# Designing a nanobody against a Sel1 repeat family protein

The target is a Sel1 repeat family protein from unclassified Limnohabitans, possibly a single domain of it: MRGESITLSPLFQSVPEEIQWHQTDANLGYTKAQHRLGLLYLESAIDAGELYQAYKWLFISVALGNETARYDLVEVNTRLDYDQINEAYQLAEDWFEEKFDEEFERDESSWSLELLKWRFALPLVN

The starting nanobody, numbered sequentially along its chain, is: QVQLQESGGGLVQPGGSLRLSCAASGTLFRIHNMGWYRQAPGKERELVASIDFFGGTVYAESVEGRFTISRDNVKNTLYLQMNSLKPEDTAMYYCRDEIFGSWGQGTQVTVSS

Structure prediction before any mutation:
């Protein structure tokens, strides 16, 4: 069974406008914003690039603990071929590597503390 | 989808050790969020250990200090090192891909004197 249907929020005039609005929260690690962003890309996708963005944000949302996004990730996964999946995975991995590098540049002496901070600072329960 | 195949189970005496392996393959071959579960006869399947995308681990209270989950991203293999085994550890052990929810077929661990 498919996850929740997407409906444009009445606060926005278009899907691209709502997509832009969620970028900040998604990049801060809020898994519900990541899930919403992935759904917006999925429902409005007319080319592979938008499907890659849908896959990226749904993957990140699930990986950070939002299990409700899994069904939608599985759906996007079935719409992509092997090379497309590898490209979309790379977008998600690049996002995590960027966030990981930002944490390590602050303080190498608390490396294990920074990893624990990542685990506790991200919403791992939904 | 990821295909998962467990191995390394068997019969062992109390106090013994086993190392379980889970080989992951398929078009979405990633071992970033994975878990080990077990199911004893007549009981529900329960989480034993998990490892997340960032390398963080969680253990069931009953196995903490005795079991260690780890992974090898080059070999795409998940491990469970089980030390100081007890009869109550007897169960079918399964690995799970927590991203897609896929299960392996399981490997039997029997701890018996």
């Amino acid at each position: 069974m498919r996850g929740e249907s997407i409906t444009l929020s009445p606060l926005f005039q278009s899907v691209p406008e709502e997509i832009q609005w969620h970028q900040t929260d998604a990049n801060l690690g809020y898994t519900k914003a990541q899930h919403r962003l992935g759904l917006l890309y999925l429902e409005s996708a007319i080319d592979a690039g938008e499907l890659y963005q849908a896959y990226k944000w749904l993957f990140i949302s699930v990986a950070l603990g939002n299990e409700t996004a899994r069904y939608d990730l599985v759906e996007v996964n079935t719409r992509l071929d092997y090379d497309q999946i590898n490209e979309a995975y790379q977008l998600a991995e690049d996002w995590f590597e960027e966030k990981f590098d930002e944490e390590f540049e602050r303080d190498e002496s608390s490396w294990s503390l920074e990893l624990l901070k990542w685990r506790f600072a991200l919403p791992l329960v939904n | 989808q990821v295909q998962l195949q467990e191995s390394g189970g068997g019969l062992v005496q109390p106090g013994g050790s086993l190392r379980l392996s889970c080989a992951a393959s398929g078009t979405l071959f990633r071992i970033h969020n994975m878990g080990w579960y077990r199911q004893a006869p007549g009981k529900e399947r329960e989480l034993v250990a998990s490892i997340d995308f960032f390398g963080g681990t969680v253990y069931a209270e009953s196995v903490e200090g005795r079991f260690t989950i780890s992974r090898d991203n080059v070999k795409n293999t998940l491990y469970l090192q089980m030390n100081s085994l007890k009869p109550e550890d007897t169960a079918m052990y399964y690995c799970r891909d927590e991203i897609f929810g896929s299960w392996g077929q399981g490997t039997q661990v029997t701890v018996s004197s």

All structures and binding effects described here are inferred by computation, and none has been observed experimentally.

## Round 1

What does F54Q+T57I+E98D do to the starting nanobody? The predicted effect is negative. CDR2 trades an aromatic ring for an amide and a hydroxyl for a hydrocarbon branch, while an acidic side chain in CDR3 shortens. Neither design can be placed reliably on the target, so contacts cannot explain the difference.

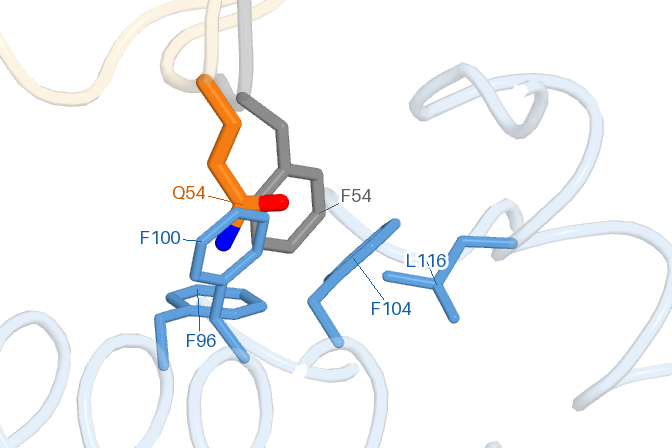
Binder mutation F54Q near target F96, F100, F104 and L116, with the old binder laid onto the new pose; close-ups show old side chains in gray, new ones in orange and target residues in blue. Dashes in these pictures mark polar contacts in a single prediction; the discussion ignores those that don't recur across predictions.

## Round 2

How does I99D+F100Y fare in the starting nanobody? It underperforms in silico. Two hydrophobic CDR3 residues become more polar, one gaining a charge and the other a hydroxyl. The placement remains uncertain, leaving no contacts to compare.

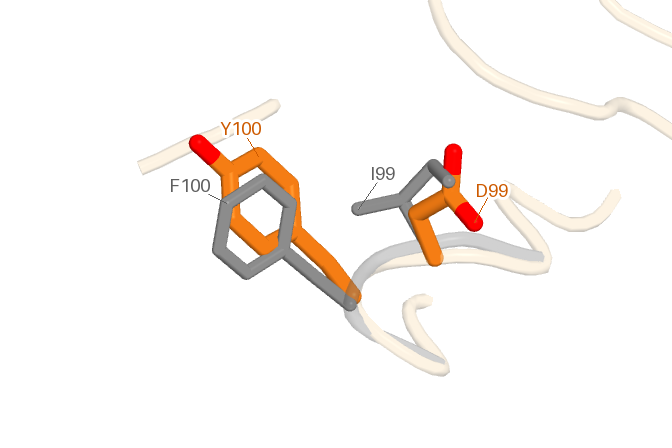
Binder mutations I99D+F100Y, with the old binder laid onto the new pose and no target residue close enough to draw.

## Round 3

What happens with T57S+F100M+G101A? Predicted affinity falls. CDR2 loses a methyl group, while CDR3 exchanges a ring for a flexible chain and gives up a glycine. With the pose still unresolved, the cause is unclear, and the starting nanobody stays the best design so far.

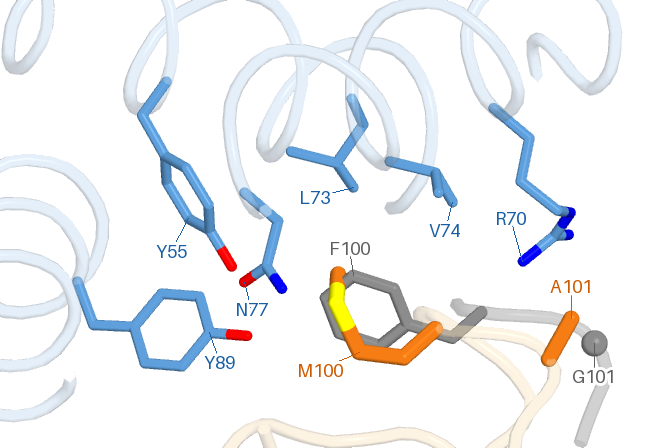
Binder mutations F100M+G101A near target Y55, R70, L73, V74, N77 and Y89.

## Round 4

What follows from L28I+E98W? The pair is predicted to boost binding and is carried forward. A credible pose appears, with binder I28 in CDR1 resting against target Y82, N86 and Y89. In CDR3, W98 lies against target V125 and N126, and its backbone hydrogen-bonds to target R70.

A large ring offers more packing surface than glutamate, and a branched isoleucine may steady CDR1. Either could help, but the mutations are not tested separately.

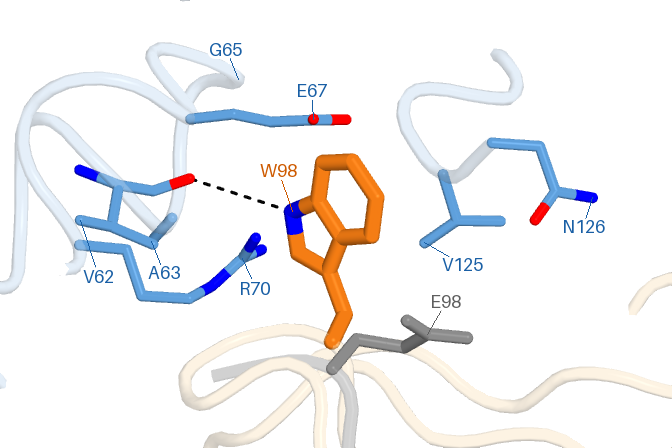
Binder mutation E98W near target V62, A63, G65, E67, R70, V125 and N126.

## Round 5

How does the best design so far respond to I28M+D52N+I99E? Predicted affinity falls sharply, and the pose becomes unreliable. Before the change, binder I99 nestles against target F59 and A63 and hydrogen-bonds through its backbone to target R70. Burying a glutamate against that nonpolar patch is probably costly. The methionine could also disturb packing around target Y82 and Y89, whereas binder D52 only grazes target A121 to begin with.

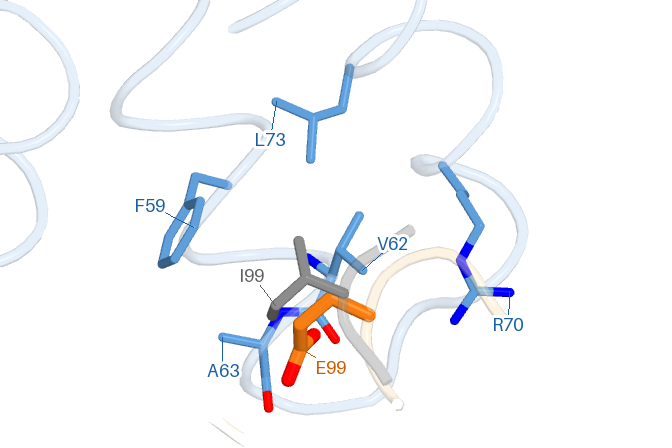
Binder mutation I99E near target F59, V62, A63, R70 and L73, with the variant laid onto the earlier design's pose.

## Round 6

What does G26W+I99W bring? The predicted effect is strongly negative, with no dependable placement left. Tryptophan keeps binder position 99 hydrophobic but may be too bulky for the space beside target F59 and A63. Binder G26 in CDR1 only brushes target N77, yet replacing it restricts the backbone and adds another large ring, so either mutation could be responsible.

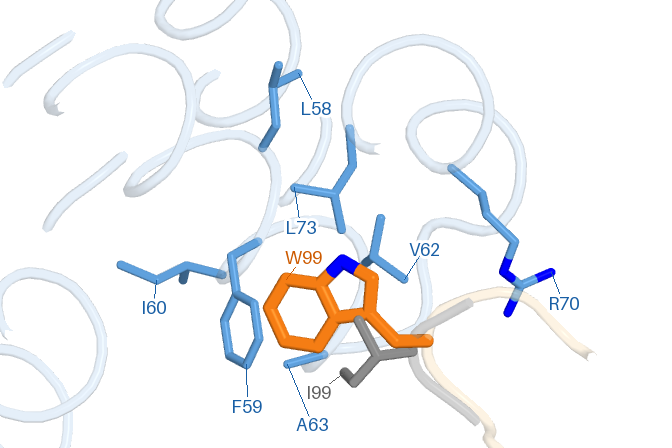
Binder mutation I99W near target L58, F59, I60, V62, A63, R70 and L73, with the variant laid onto the earlier design's pose.

## Round 7

What is the effect of R30P+F54S? It is predicted to diminish binding, and the pose is no longer clear. Binder R30 in CDR1 has been forming a salt bridge with target E93, a hydrogen bond to Q90 and a backbone hydrogen bond to Y89. Proline cannot supply those side-chain interactions and constrains the loop. Serine also removes the binder ring that lies against target F100 and W118, and both losses plausibly matter.

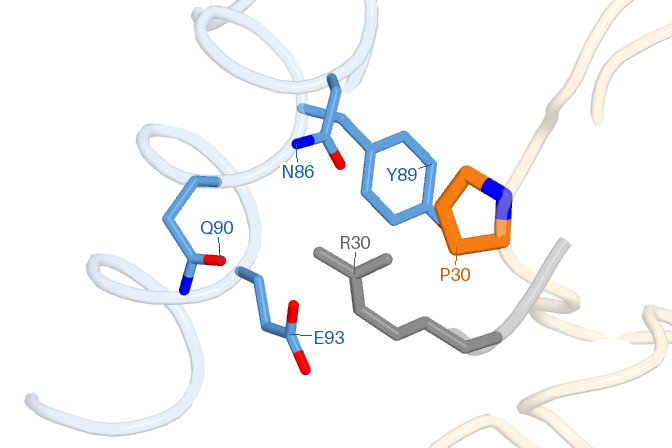
Binder mutation R30P near target N86, Y89, Q90 and E93, with the variant laid onto the earlier design's pose.

## Round 8

How does F53I+F54G compare with the best design so far? It underperforms in silico and cannot be positioned with confidence. The original CDR2 rings cover an aromatic patch, with binder F53 against target F96 and W118, and binder F54 against target F100 and W118. Isoleucine and glycine offer much less surface, which may leave that patch poorly covered.

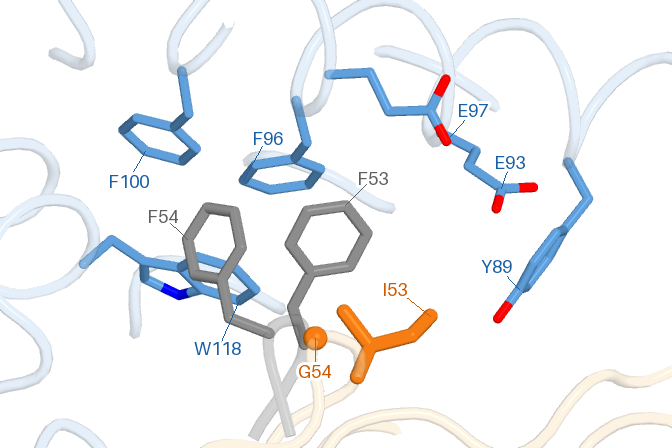
Binder mutations F53I+F54G near target Y89, E93, F96, E97, F100 and W118, with the variant laid onto the earlier design's pose.

## Round 9

What comes of I28T+H32N+S50N? Predicted affinity falls, and the placement becomes uncertain. Threonine brings a hydroxyl to where binder I28 meets target Y82, N86 and Y89. Asparagine removes the ring of binder H32, which sits against target F59 and Y89. Binder S50 has no lasting contact, so weaker CDR1 packing is a reasonable guess, though an indirect effect from CDR2 remains possible.

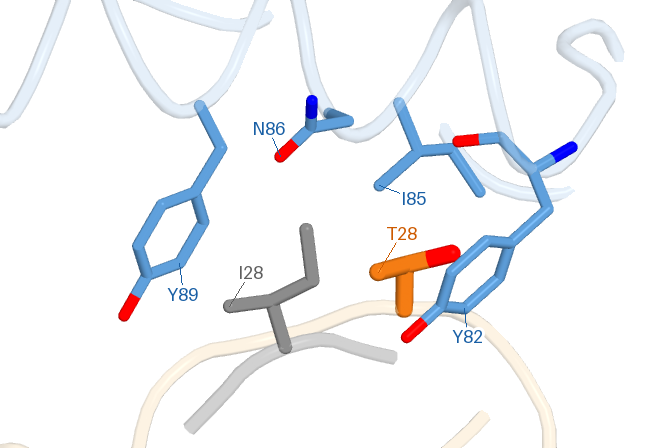
Binder mutation I28T near target Y82, I85, N86 and Y89, with the variant laid onto the earlier design's pose.

## Round 10

Where does I28V+F53S+I99Q lead? The predicted effect is heavily negative, and no trustworthy pose remains. All three binder loops give up hydrophobic contact surface. Valine offers less to target Y82 and Y89, serine removes the ring beside target F96 and W118, and glutamine brings a polar amide to target F59 and A63. Their separate costs are unknown.

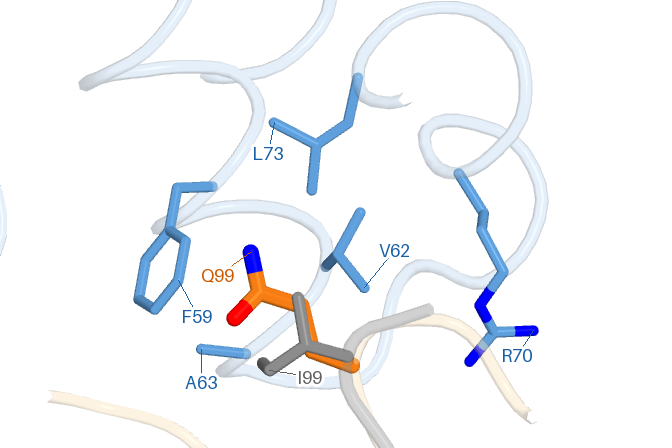
Binder mutation I99Q near target F59, V62, A63, R70 and L73, with the variant laid onto the earlier design's pose.

## Round 11

What does I28P+G101D do? Predicted affinity rises substantially, and both mutations are carried forward. Binder P28 keeps the contacts with target Y82, N86 and Y89 and adds a backbone hydrogen bond to Y89. Binder D101 in CDR3 now lies against target R70, which glycine scarcely reached. Elsewhere, binder N33 picks up target L124, while W98 loses target V125.

Proline may hold CDR1 in a suitable shape, and aspartate complements the arginine's charge, although no salt bridge is modelled. The credit belongs to the pair.

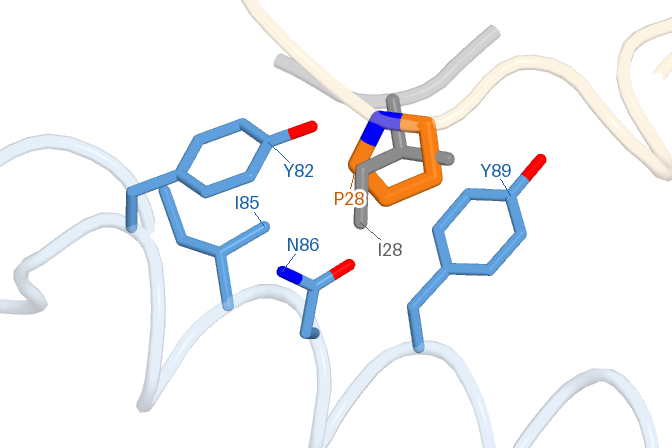
Binder mutation I28P near target Y82, I85, N86 and Y89.

## Round 12

How does the best design so far take N33L+G35S+F53G? The combination is predicted to diminish binding greatly. Binder position 33 in CDR1 moves from target L124 to L122 and P123, and position 35 stays out of steady contact. Glycine at binder position 53 abandons the phenylalanine's contacts with target F96 and E97, a likely contributor. Binder P28 also loses its hydrogen bond to target Y89, and W98 its contact with target E67.

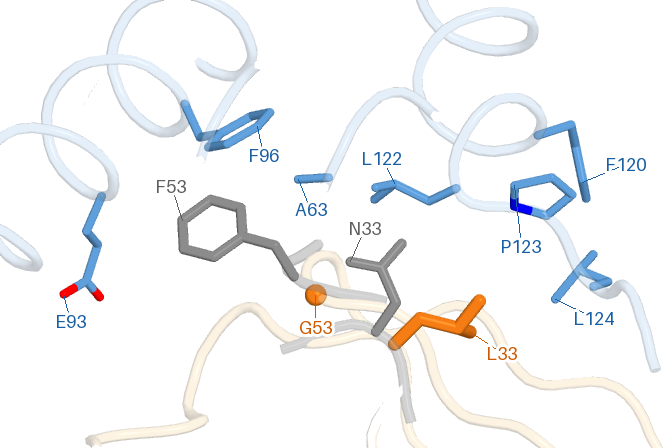
Binder mutations N33L+F53G near target A63, E93, F96, F120, L122, P123 and L124.

## Round 13

What results from H32W+N33L+F54M? It underperforms by a wide margin in silico. The pose shifts, and binder W32 spreads beyond target F59 and Y89 to A63, E93, F96 and W118, but lacks the histidine's hydrogen bond to Y89. Binder M54 still meets target F100, while L33 has no steady partner.

Binder P28 also parts from target Y89, and I31 from target F59. The larger ring may be crowding out its neighbors, so a residue with more contacts need not improve the whole interface.

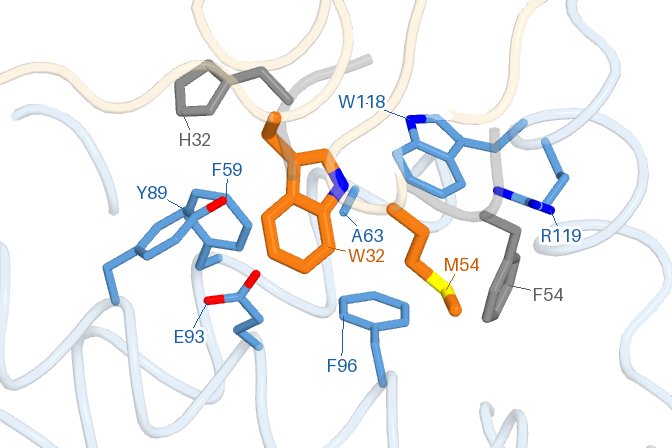
Binder mutations H32W+F54M near target F59, A63, Y89, E93, F96, W118 and R119.

## Round 14

How does F29M+F54R+V58N fare? It outperforms the best design so far in silico, and all three mutations are carried forward. Binder M29 in CDR1 only skims target Y89, as phenylalanine did, and position 58 in CDR2 remains without steady contact. Binder R54 keeps the contact with target F100, where its long, flat-tipped side chain may stand in for a ring.

The pose shifts, costing the hydrogen bond from binder P28 to target Y89 and the contacts of binder N33 with target L124 and binder W98 with target E67. These changes do not explain the gain.

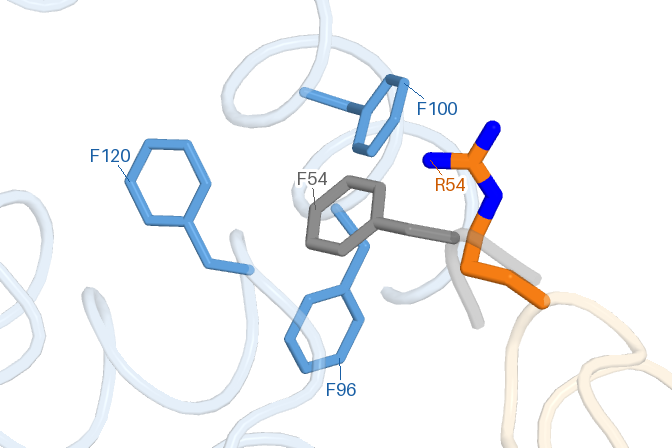
Binder mutation F54R near target F96, F100 and F120.

## Round 15

What happens with P28V+D101G? Predicted affinity falls steeply, and the pose is no longer dependable. Valine replaces the rigid binder proline beside target Y89, and glycine removes the side chain beside target R70. Both loops may become more mobile. This supports the value of the pair from round 11 without showing which member matters more.

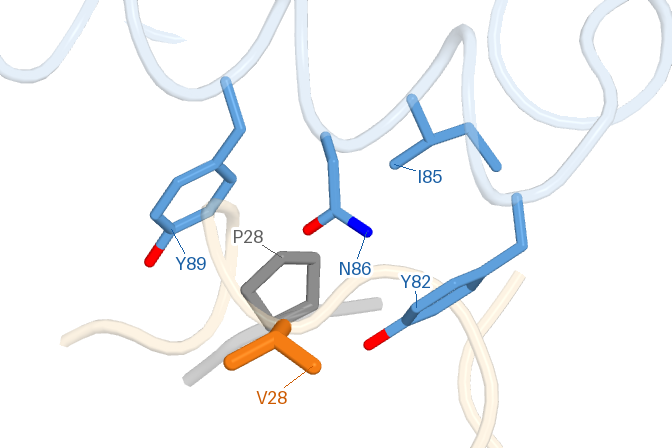
Binder mutation P28V near target Y82, I85, N86 and Y89, with the variant laid onto the earlier design's pose.

## Round 16

What is the outcome of T27M+R30G+F53I? The predicted effect is strongly negative. Binder G30 retains the backbone hydrogen bond to target Y89 but loses the packing against it and the salt bridge to target E93. Binder position 27 stays peripheral, and I53 touches target F96 as well as W118.

Binder N33 regains target L124, and R54 hydrogen-bonds to the backbone of target R119. These additions apparently fail to compensate, making the missing arginine at binder position 30 a leading suspect.

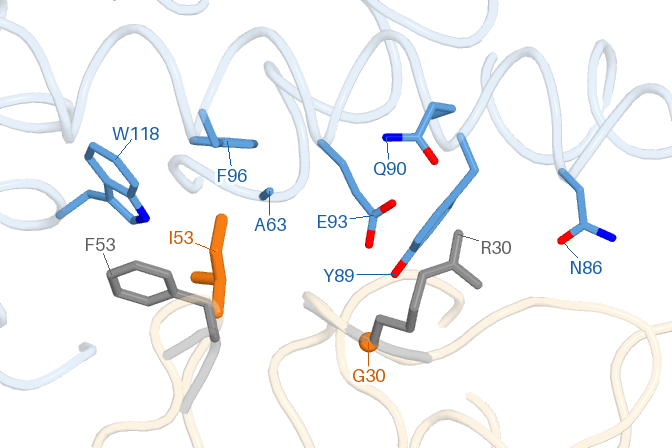
Binder mutations R30G+F53I near target A63, N86, Y89, Q90, E93, F96 and W118.

## Round 17

What does I99S+F100Y do to the best design so far? It is predicted to diminish binding severely, leaving the placement unresolved. Serine is small and polar, so it probably cannot fill the space binder I99 occupies against target F59, V62 and A63. Binder F100 rests against target L73, V74 and N77, where an added hydroxyl might be crowded or lack a partner.

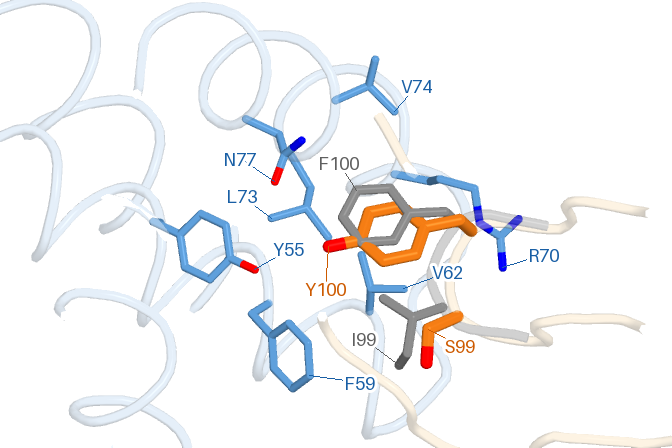
Binder mutations I99S+F100Y near target Y55, F59, V62, R70, L73, V74 and N77, with the variant laid onto the earlier design's pose.

## Round 18

How does P28L+I99L+D101E compare? It underperforms badly in silico and has no reliable pose. Binder position 99 stays hydrophobic but branches differently beside target F59, V62 and A63, and position 101 keeps its charge but lengthens beside target R70. Shape may matter at both sites, although losing the binder proline against target Y89 could also account for the result.

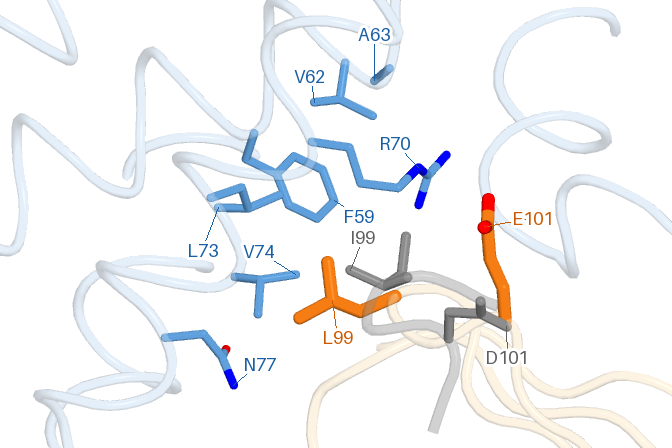
Binder mutations I99L+D101E near target F59, V62, A63, R70, L73, V74 and N77.

## Round 19

What follows from R30Q+I31R? Predicted affinity falls markedly, and the pose becomes uncertain. Neutral glutamine cannot replace the salt bridge from binder R30 to target E93. Binder I31 has been sitting among target F59, Y89, E93 and F96, with a backbone hydrogen bond to Y89. Moving the positive charge one residue along probably puts a long, polar side chain where a compact hydrophobic one fits.

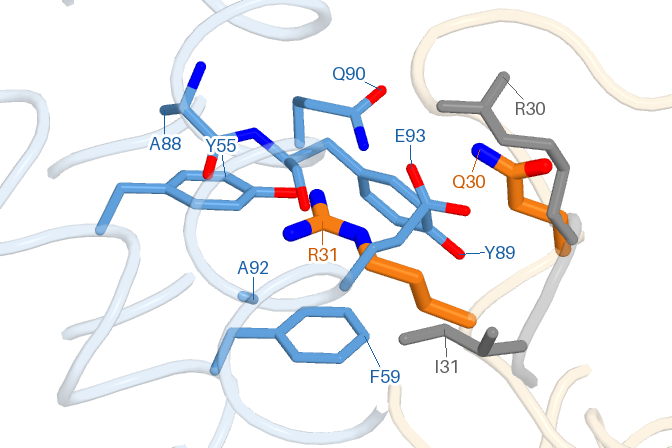
Binder mutations R30Q+I31R near target Y55, F59, A88, Y89, Q90, A92 and E93, with the variant laid onto the earlier design's pose.

## The resulting design

The best design overall comes from round 14 and carries L28P+F29M+F54R+V58N+E98W+G101D. It far outperforms the starting nanobody in silico, and its interface is modelled with confidence.

Its sequence is: QVQLQESGGGLVQPGGSLRLSCAASGTPMRIHNMGWYRQAPGKERELVASIDFRGGTNYAESVEGRFTISRDNVKNTLYLQMNSLKPEDTAMYYCRDWIFDSWGQGTQVTVSS

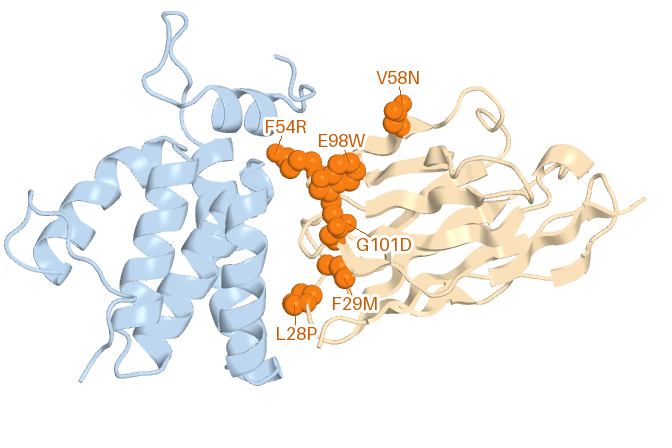
The whole final complex, with the target in pale blue, the binder in pale orange and side chains that differ from the start as orange spheres.

## What this target wants from a binder

The predictions favor a binder that covers a largely helical, hydrophobic face and makes polar contacts with target R70, Y89 and E93. Every round combines mutations, so preferences at single positions are inferences.

In CDR1, the favored arrangement gathers around target Y89. It has a rigid proline at binder position 28, an arginine at 30 to pair with target E93, a compact isoleucine at 31 among the target's aromatic rings, and a histidine at 32 that touches target F59 and hydrogen-bonds to Y89.

In CDR2, the predictions favor phenylalanine at binder position 53 against target W118, and arginine or phenylalanine at 54 against target F100.

In CDR3, they favor isoleucine at binder position 99 against target F59, V62 and A63, and phenylalanine at binder position 100 against target L73, V74 and N77. Binder W98 and I99 offer backbone hydrogen bonds to target R70, with the short, acidic D101 alongside.

The predictions argue against removing the charge at binder position 30, adding one at 31, enlarging 32 to tryptophan, or shrinking 53 and 54. Binder I99 looks especially worth keeping, since every variant that replaces it underperforms in silico, whether the substitute is charged, polar, bulky or simply leucine.